Designing a minibinder for a GrlR family protein

How does a small helical protein hold on to the face of a β-sheet? This site, on a GrlR family regulatory protein from Herbaspirillum, mixes greasy and charged side chains with flanking loops. A binder has to cover the nonpolar surface without crowding it or stranding polar groups.

Target sequence: MKDGFYKVAFHALQPGSGGVVVLRDGQVQGADPQFLYSGSLTQSGDNLSASLTIAGYVPGATSVFGTGGNKFQLQVTGKASGSGFQLSGNSPVPGQPPIQIHGTLIAQLPL

Starting binder, 72 residues: SPGYSVEDLMALEAEAAEEYERNVGPVNERHPSPRMVRYMARYVKRYSPGLSDEDLRSIVKFLIVMRRVQRQ

Predicted complex (target, then binder):
């Protein structure tokens, strides 16, 4: 995948507002109005794997899983496709549907 | 040719916030208004003219959050 800014959308128990992530040298930094995302992404061919820490930065933050929250981890896998990606993984809440994440490259770095 | 890093873009967002405060009104990082976001996106567009207005606004919203978090 290209280093750059990606617009991302999250779908799980409830829809998220979506956010922006920066991918740079396998490192992920991102944000939406309630949560920060950080972690790493690895790629083998078109196969993607990411390990993310998700942390609320506003009072009353509520995740797409319906949890209030300070901090939780996600492990997601999927495919690079065109200038974007699709990822999925297990909810941190047992019995909930998986989280789906899709992203589209909006700006390649360096800008 | 040289491009702009994430760090460069955060500095540009900070400059845009200062200019907005001088010319328009107070900066509200917790609840950025559409007017503030559009103003800052226009400022950043000088350095990334190939991006759509919508994409620039998305990047600016991200930069506002990153700068706010660094100050906490």
């Amino acid at each position: 995948m290209k280093d750059g800014f990606y617009k991302v959308a999250f779908h799980a128990l409830q829809p998220g507002s979506g956010g922006v992530v920066v991918l740079r040298d396998g490192q992920v930094q991102g944000a939406d109005p309630q949560f920060l995302y950080s972690g790493s992404l690895t790629q083998s061919g078109d196969n993607l794997s990411a390990s993310l820490t998700i942390a609320g930065y506003v009072p009353g933050a509520t995740s797409v899983f319906g949890t209030g929250g300070n901090k939780f981890q996600l492990q997601v896998t999927g495919k690079a496709s065109g200038s974007g990606f699709q990822l999925s993984g297990n909810s941190p809440v047992p019995g909930q549907p998986p989280i789906q994440i899709h992203g589209t490259l909006i700006a390649q770095l360096p800008l | 040719s040289p491009g702009y890093s994430v760090e460069d873009l955060m500095a540009l967002e900070a400059e845009a916030a200062e200019e907005y405060e001088r010319n328009v009104g107070p900066v509200n990082e917790r609840h950025p208004s559409p007017r503030m976001v559009r103003y800052m996106a226009r400022y950043v567009k000088r350095y990334s003219p190939g991006l759509s207005d919508e994409d620039l606004r998305s990047i600016v919203k991200f930069l506002i959050v990153m700068r706010r978090v660094q100050r906490q």

All structures and binding changes here are computational predictions, not observations. Each mutant is made from the best binder so far, the working design, and replaces it only if predicted to be better.

1. The binder's S58, in helix 3, grazes target K7, V20 and I106. Is S58A predicted to improve on the working design? No, the two are roughly equal. Alanine only brushes target V20, and binder F62 loses contact with target A31. The serine hydroxyl apparently contributes little.

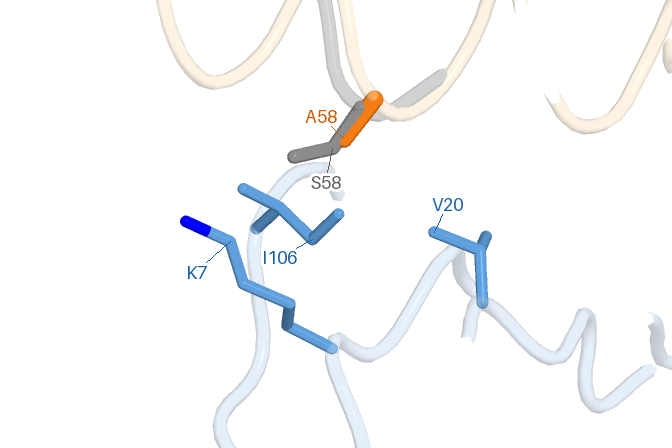
S58A beside target K7, V20 and I106, with the old side chain gray, the new one orange and target residues blue. The close-ups each come from a single predicted structure, whose polar contacts are dashed; some don't hold up in repeat predictions, and the text doesn't count them.

2. Binder V65, further along helix 3, rests against target A31 and Y57. Is predicted binding weaker or stronger with V65I? Neither. Isoleucine keeps those contacts and reaches target D32, but an extra methyl group probably gains little beside a charged residue.

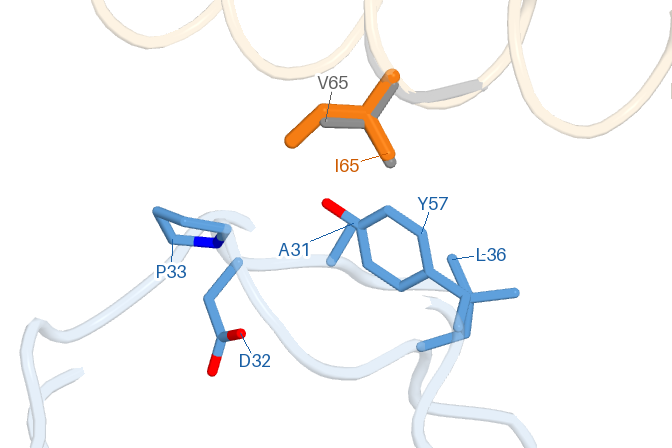
V65I with target A31, D32, P33, L36 and Y57.

3. Binder E7, in helix 1, forms a salt bridge with target R24. What is the expected outcome of E7H? Probably diminished binding. Histidine finds no steady partner, and binder V6 also loses touch with R24. The cost may lie in giving up negative charge near the arginine, more than in the bridge itself.

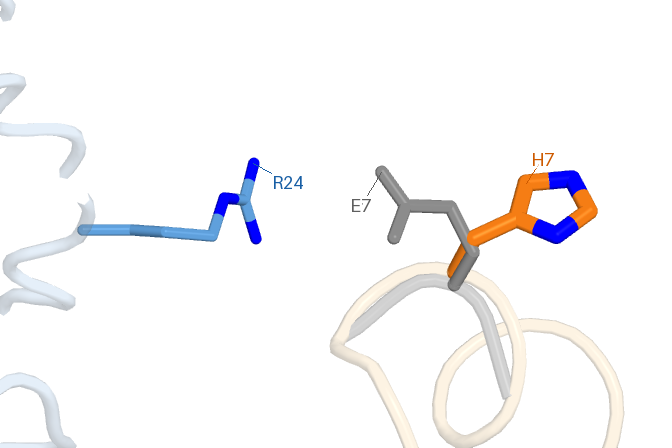
E7H with target R24.

4. Binder Y4, in the opening loop, lies against target L111 and shares a backbone hydrogen bond with it. Is Y4L predicted to strengthen binding? Yes, and the edit joins the working design. Leucine keeps the hydrogen bond, which needs no particular side chain, but loses the packing. The contacts do not explain the gain.

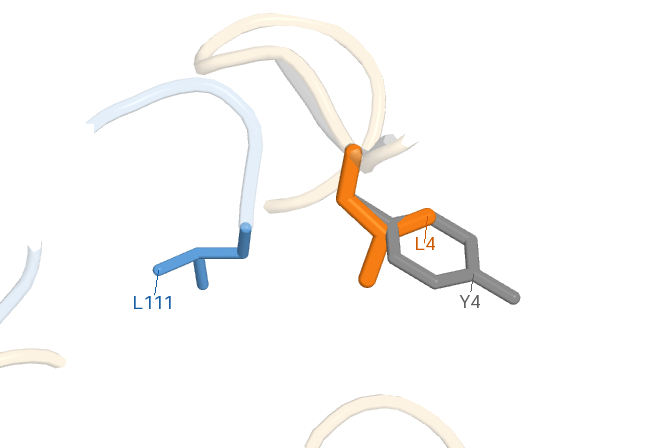
Y4L with target L111.

5. Binder S58 still just skims target K7, V20 and I106. Is S58D positive, negative or null for predicted affinity? Null, most likely. Aspartate settles against K7 and forms a salt bridge. Charged groups must shed water to pair up, which may cancel the benefit.

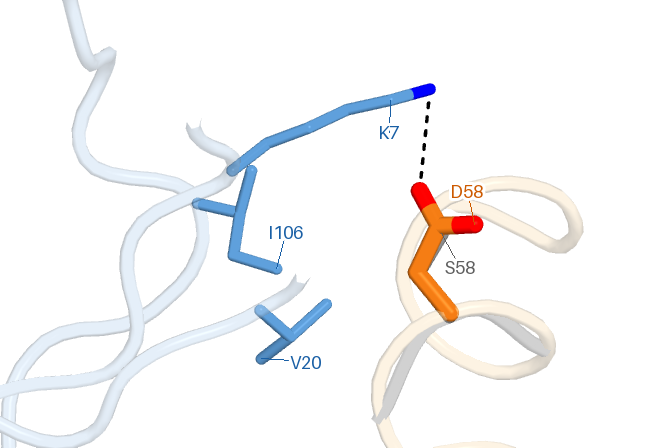
S58D with target K7, V20 and I106.

6. Binder L9 touches target F5 and L111, binder L51 touches target A107 and L111, and binder V65 meets target A31 and Y57. Do L9F, L51R and V65Y together improve predicted binding? No, they make it far worse. No reliable bound arrangement emerges. Larger rings and a new charge may disrupt the nonpolar packing, but no single edit can be blamed.

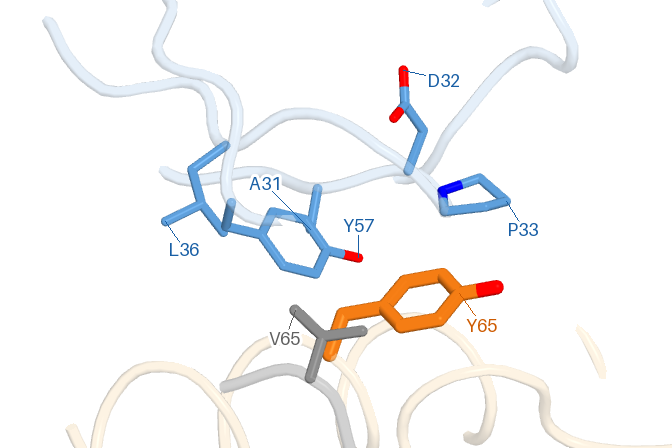
V65Y with target A31, D32, P33, L36 and Y57.

7. Binder E7 pairs with target R24, while binder D55 and M66 lean on target I106 and Q29, respectively. Is the mutant with E7Y, D55I and M66S predicted to be an improvement? No, it is a large step backward. The binder's placement becomes uncertain. Removing the charge at position 7 may contribute, as with histidine, though the other edits could matter as much.

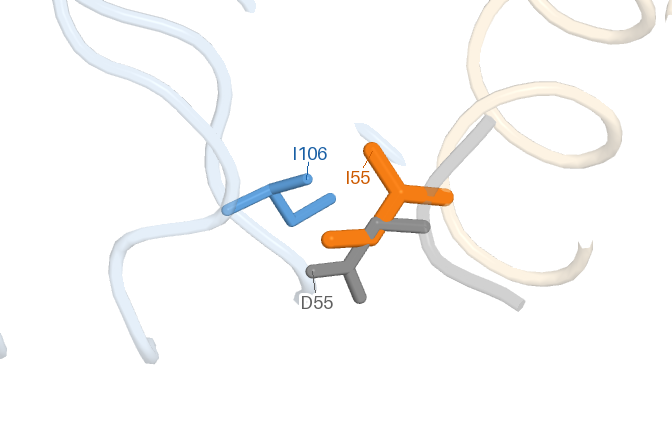
D55I with target I106.

8. Binder V6, in helix 1, nestles against target R24 and L109. Is binding expected to be weaker or stronger with V6A? Much weaker. Alanine scarcely reaches either residue. Valine's branched side chain probably fills a space between leucine and the arginine's hydrocarbon stem that a lone methyl leaves open.

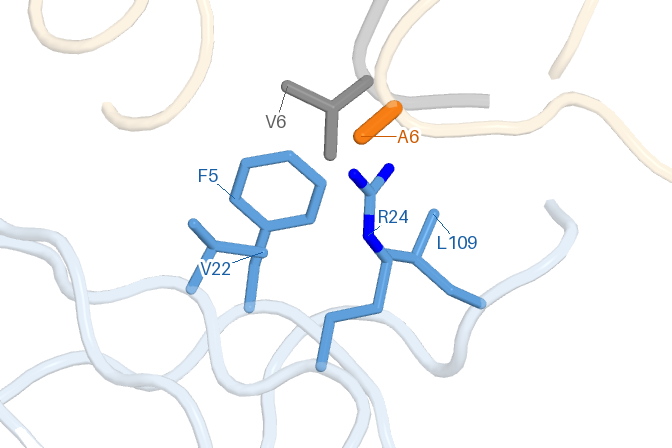
V6A with target F5, V22, R24 and L109.

9. Binder F62, in helix 3, covers target F5, V20, V22, Q29 and G30. What outcome is expected from F62Y? Probably improved binding, so the edit is kept. Tyrosine covers much the same patch, reaches target A31 and hydrogen-bonds to the backbone of target Q29. Binder V6 also gains contact with target F5 and V22. The likely advantage is a satisfied hydroxyl added to a ring that already fits.

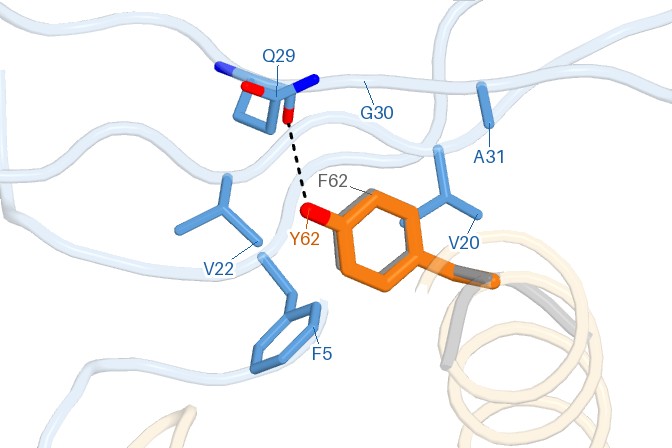
F62Y with target F5, V20, V22, Q29, G30 and A31.

10. Binder I59, also in helix 3, presses on target F5. Is I59L predicted to strengthen binding? No, it probably weakens it greatly. Leucine still meets F5, but binder L51 loses target L111 and binder R68 loses target Y57. Moving the side chain's branch point may shift how the whole helix sits.

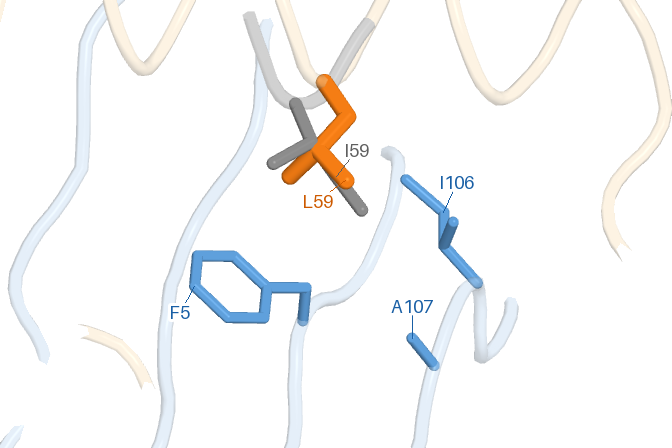
I59L with target F5, I106 and A107.

11. Binder I59 meets target F5, binder Y62 spans the sheet and bonds to target Q29, and binder V65 touches target A31 and Y57. Are I59T, Y62N and V65P together positive, negative or null for predicted affinity? Strongly negative, most likely. The prediction settles on no dependable complex. Smaller polar residues probably strip away nonpolar packing, and proline tends to break helices, but these effects cannot be separated.

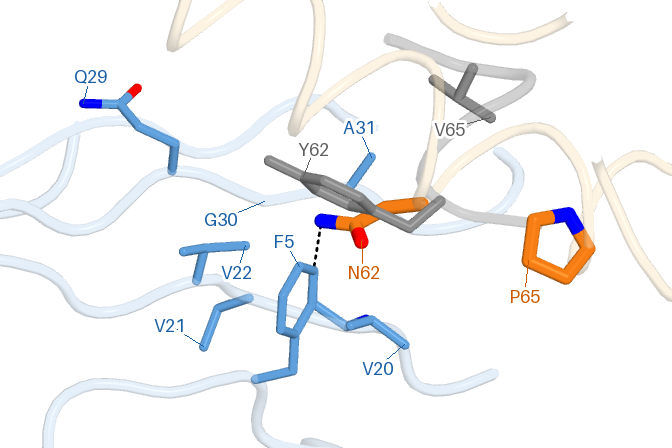
Y62N and V65P with target F5, V20, V21, V22, Q29, G30 and A31.

12. Binder E19, in helix 1, has no lasting contact with the target. Does E19D improve predicted binding? No, it is roughly neutral. Aspartate finds no partner either, and shortening an acid away from the interface presumably changes little.

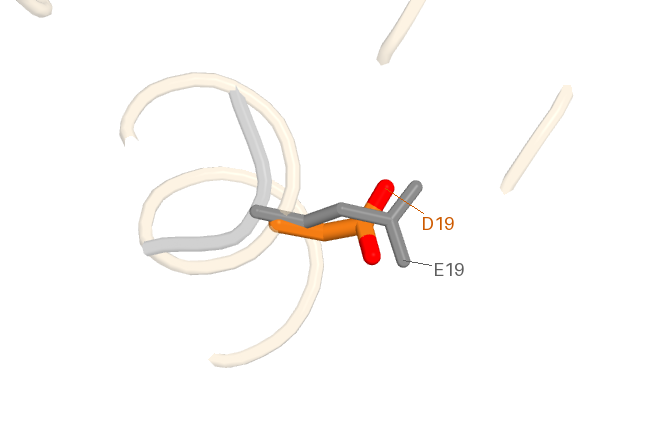
E19D, with no target residue near enough to show.

13. Binder V6 now touches target F5, V22, R24 and L109, binder D55 touches target I106, and binder V65 touches target A31 and Y57. Are V6Q, D55E and V65T together predicted to beat the working design? No, they are a large step backward. E55 and T65 keep their predecessors' partners, while Q6 retains only V22. That loss and the alanine result make position 6 the main suspect, though this mutant does not isolate it.

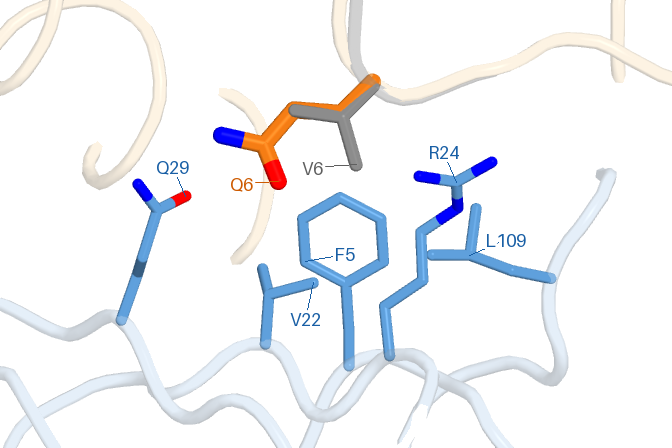
V6Q with target F5, V22, R24, Q29 and L109.

14. Binder R57 lies in helix 3 without steadily touching the target. Is modelled binding weaker or stronger with R57E? Neither. Glutamate also stays clear, so the reversed charge is probably too remote to matter.

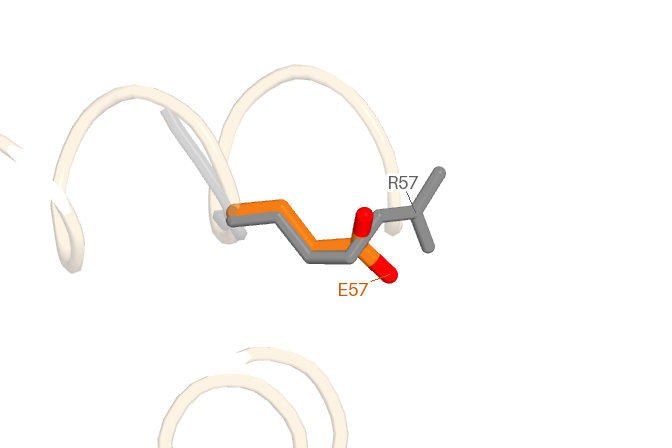
R57E, with no target residue in close range.

15. Binder E29, in a loop, has no steady target partner, binder L51 contacts target A107 and L111, and binder R68 contacts target Y57. What is the expected outcome of E29L, L51V and R68Y together? Probably improved binding, and all three are carried forward. L29 remains out of contact, while V51 and Y68 keep their predecessors' partners. Binder R30 gains target V58 and binder V69 gains target Y57, although binder V6 loses target V22. Closer packing on the target's Y57 loop may explain the gain, but no edit can be credited alone.

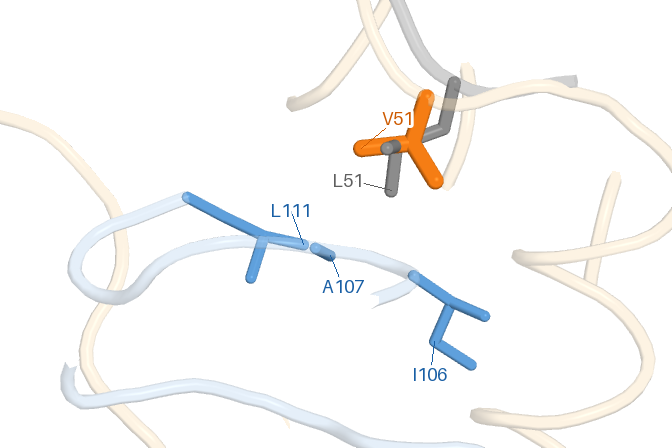
L51V with target I106, A107 and L111.

16. Binder S5, in the opening loop, brushes target L109. Is S5T predicted to strengthen binding? No, it is probably neutral. Threonine makes the same glancing contact, so its added methyl seems to bury little surface.

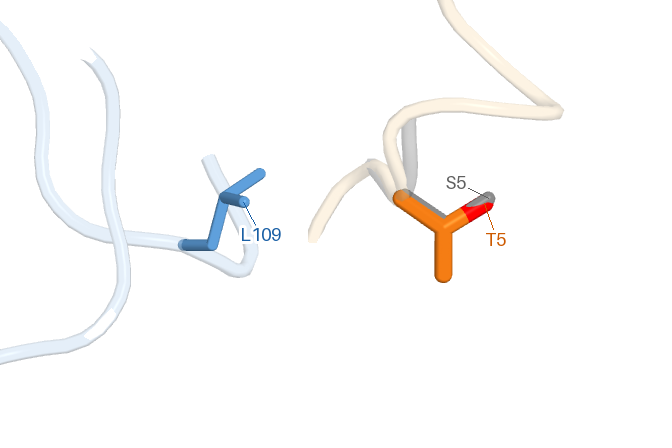
S5T with target L109.

17. Binder E7 still forms its salt bridge with target R24. Is E7D positive, negative or null for predicted affinity? Null, most likely. The shorter acid loses the bridge, and binder V6 loses R24, just as with histidine. The contacts therefore cannot explain the different outcomes, but aspartate's retained charge may still attract the arginine from a distance.

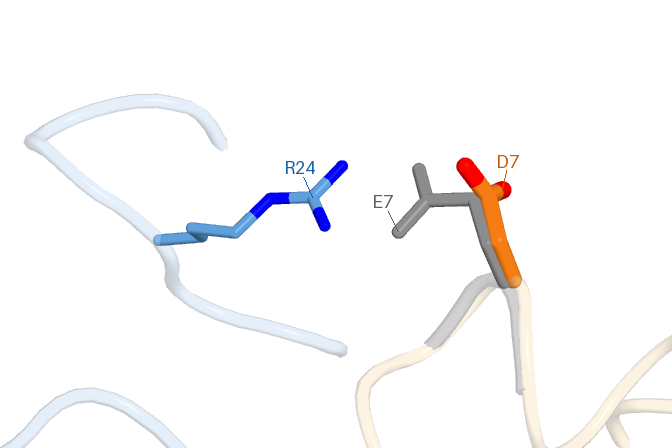
E7D with target R24.

18. Binder V51 sits against target A107 and L111, binder E54 grazes target K7, and binder D55 rests on target I106. Do V51I, E54K and D55T together improve predicted binding? No, they are roughly neutral. I51 keeps only L111, K54 has no steady partner, and T55 stays on I106. This edge seems tolerant, although opposing effects could be cancelling.

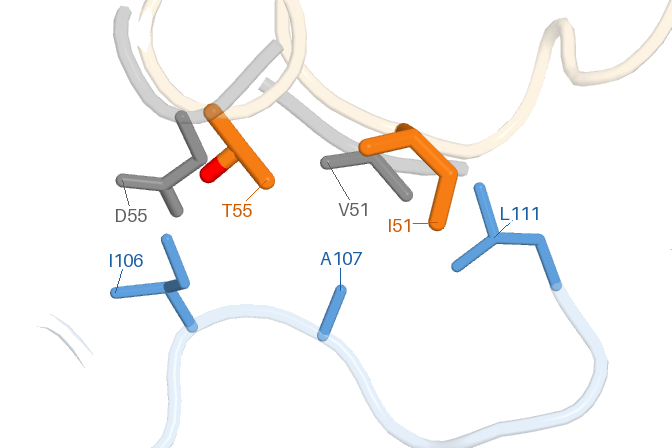
V51I and D55T with target I106, A107 and L111.

The best design overall carries Y4L, E29L, L51V, F62Y and R68Y. It is predicted to bind far better than the starting binder, and its modelled interface is confident.

Final sequence: SPGLSVEDLMALEAEAAEEYERNVGPVNLRHPSPRMVRYMARYVKRYSPGVSDEDLRSIVKYLIVMRYVQRQ

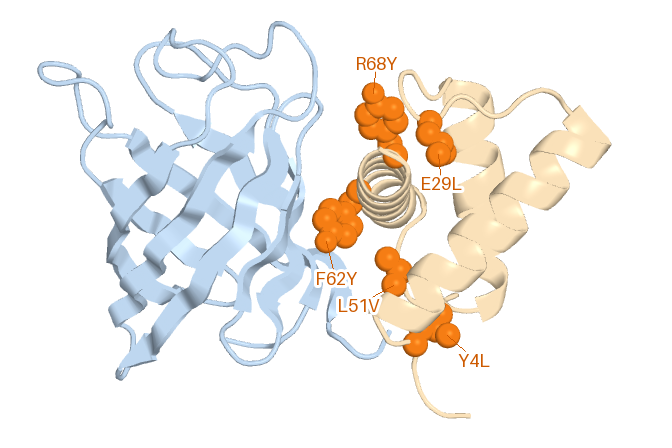
The final complex, with the target pale blue, the binder pale orange and side chains that differ from the start as orange spheres.

What does this target want from a binder? The predictions favor closely fitted nonpolar side chains around target F5. Binder position 62 does best with tyrosine, which covers the sheet and bonds to the backbone of target Q29. Binder positions 6 and 59 favor valine and isoleucine, and position 7 favors an acid, even without a steady salt bridge.

Around that core, the favored design holds target L111 through the backbone of binder L4 and the side chains of binder L9 and V51. At the other end, binder V65, Y68 and V69 pack against target Y57, with valine or isoleucine suiting position 65.

The predictions argue against shrinking binder V6, swapping I59 for leucine or replacing E7 with histidine. Combined edits that put polar residues or proline into the nonpolar contact surface also fare badly. The substitutions tried at binder positions 5, 19, 57 and 58 make little predicted difference, even when one adds a salt bridge.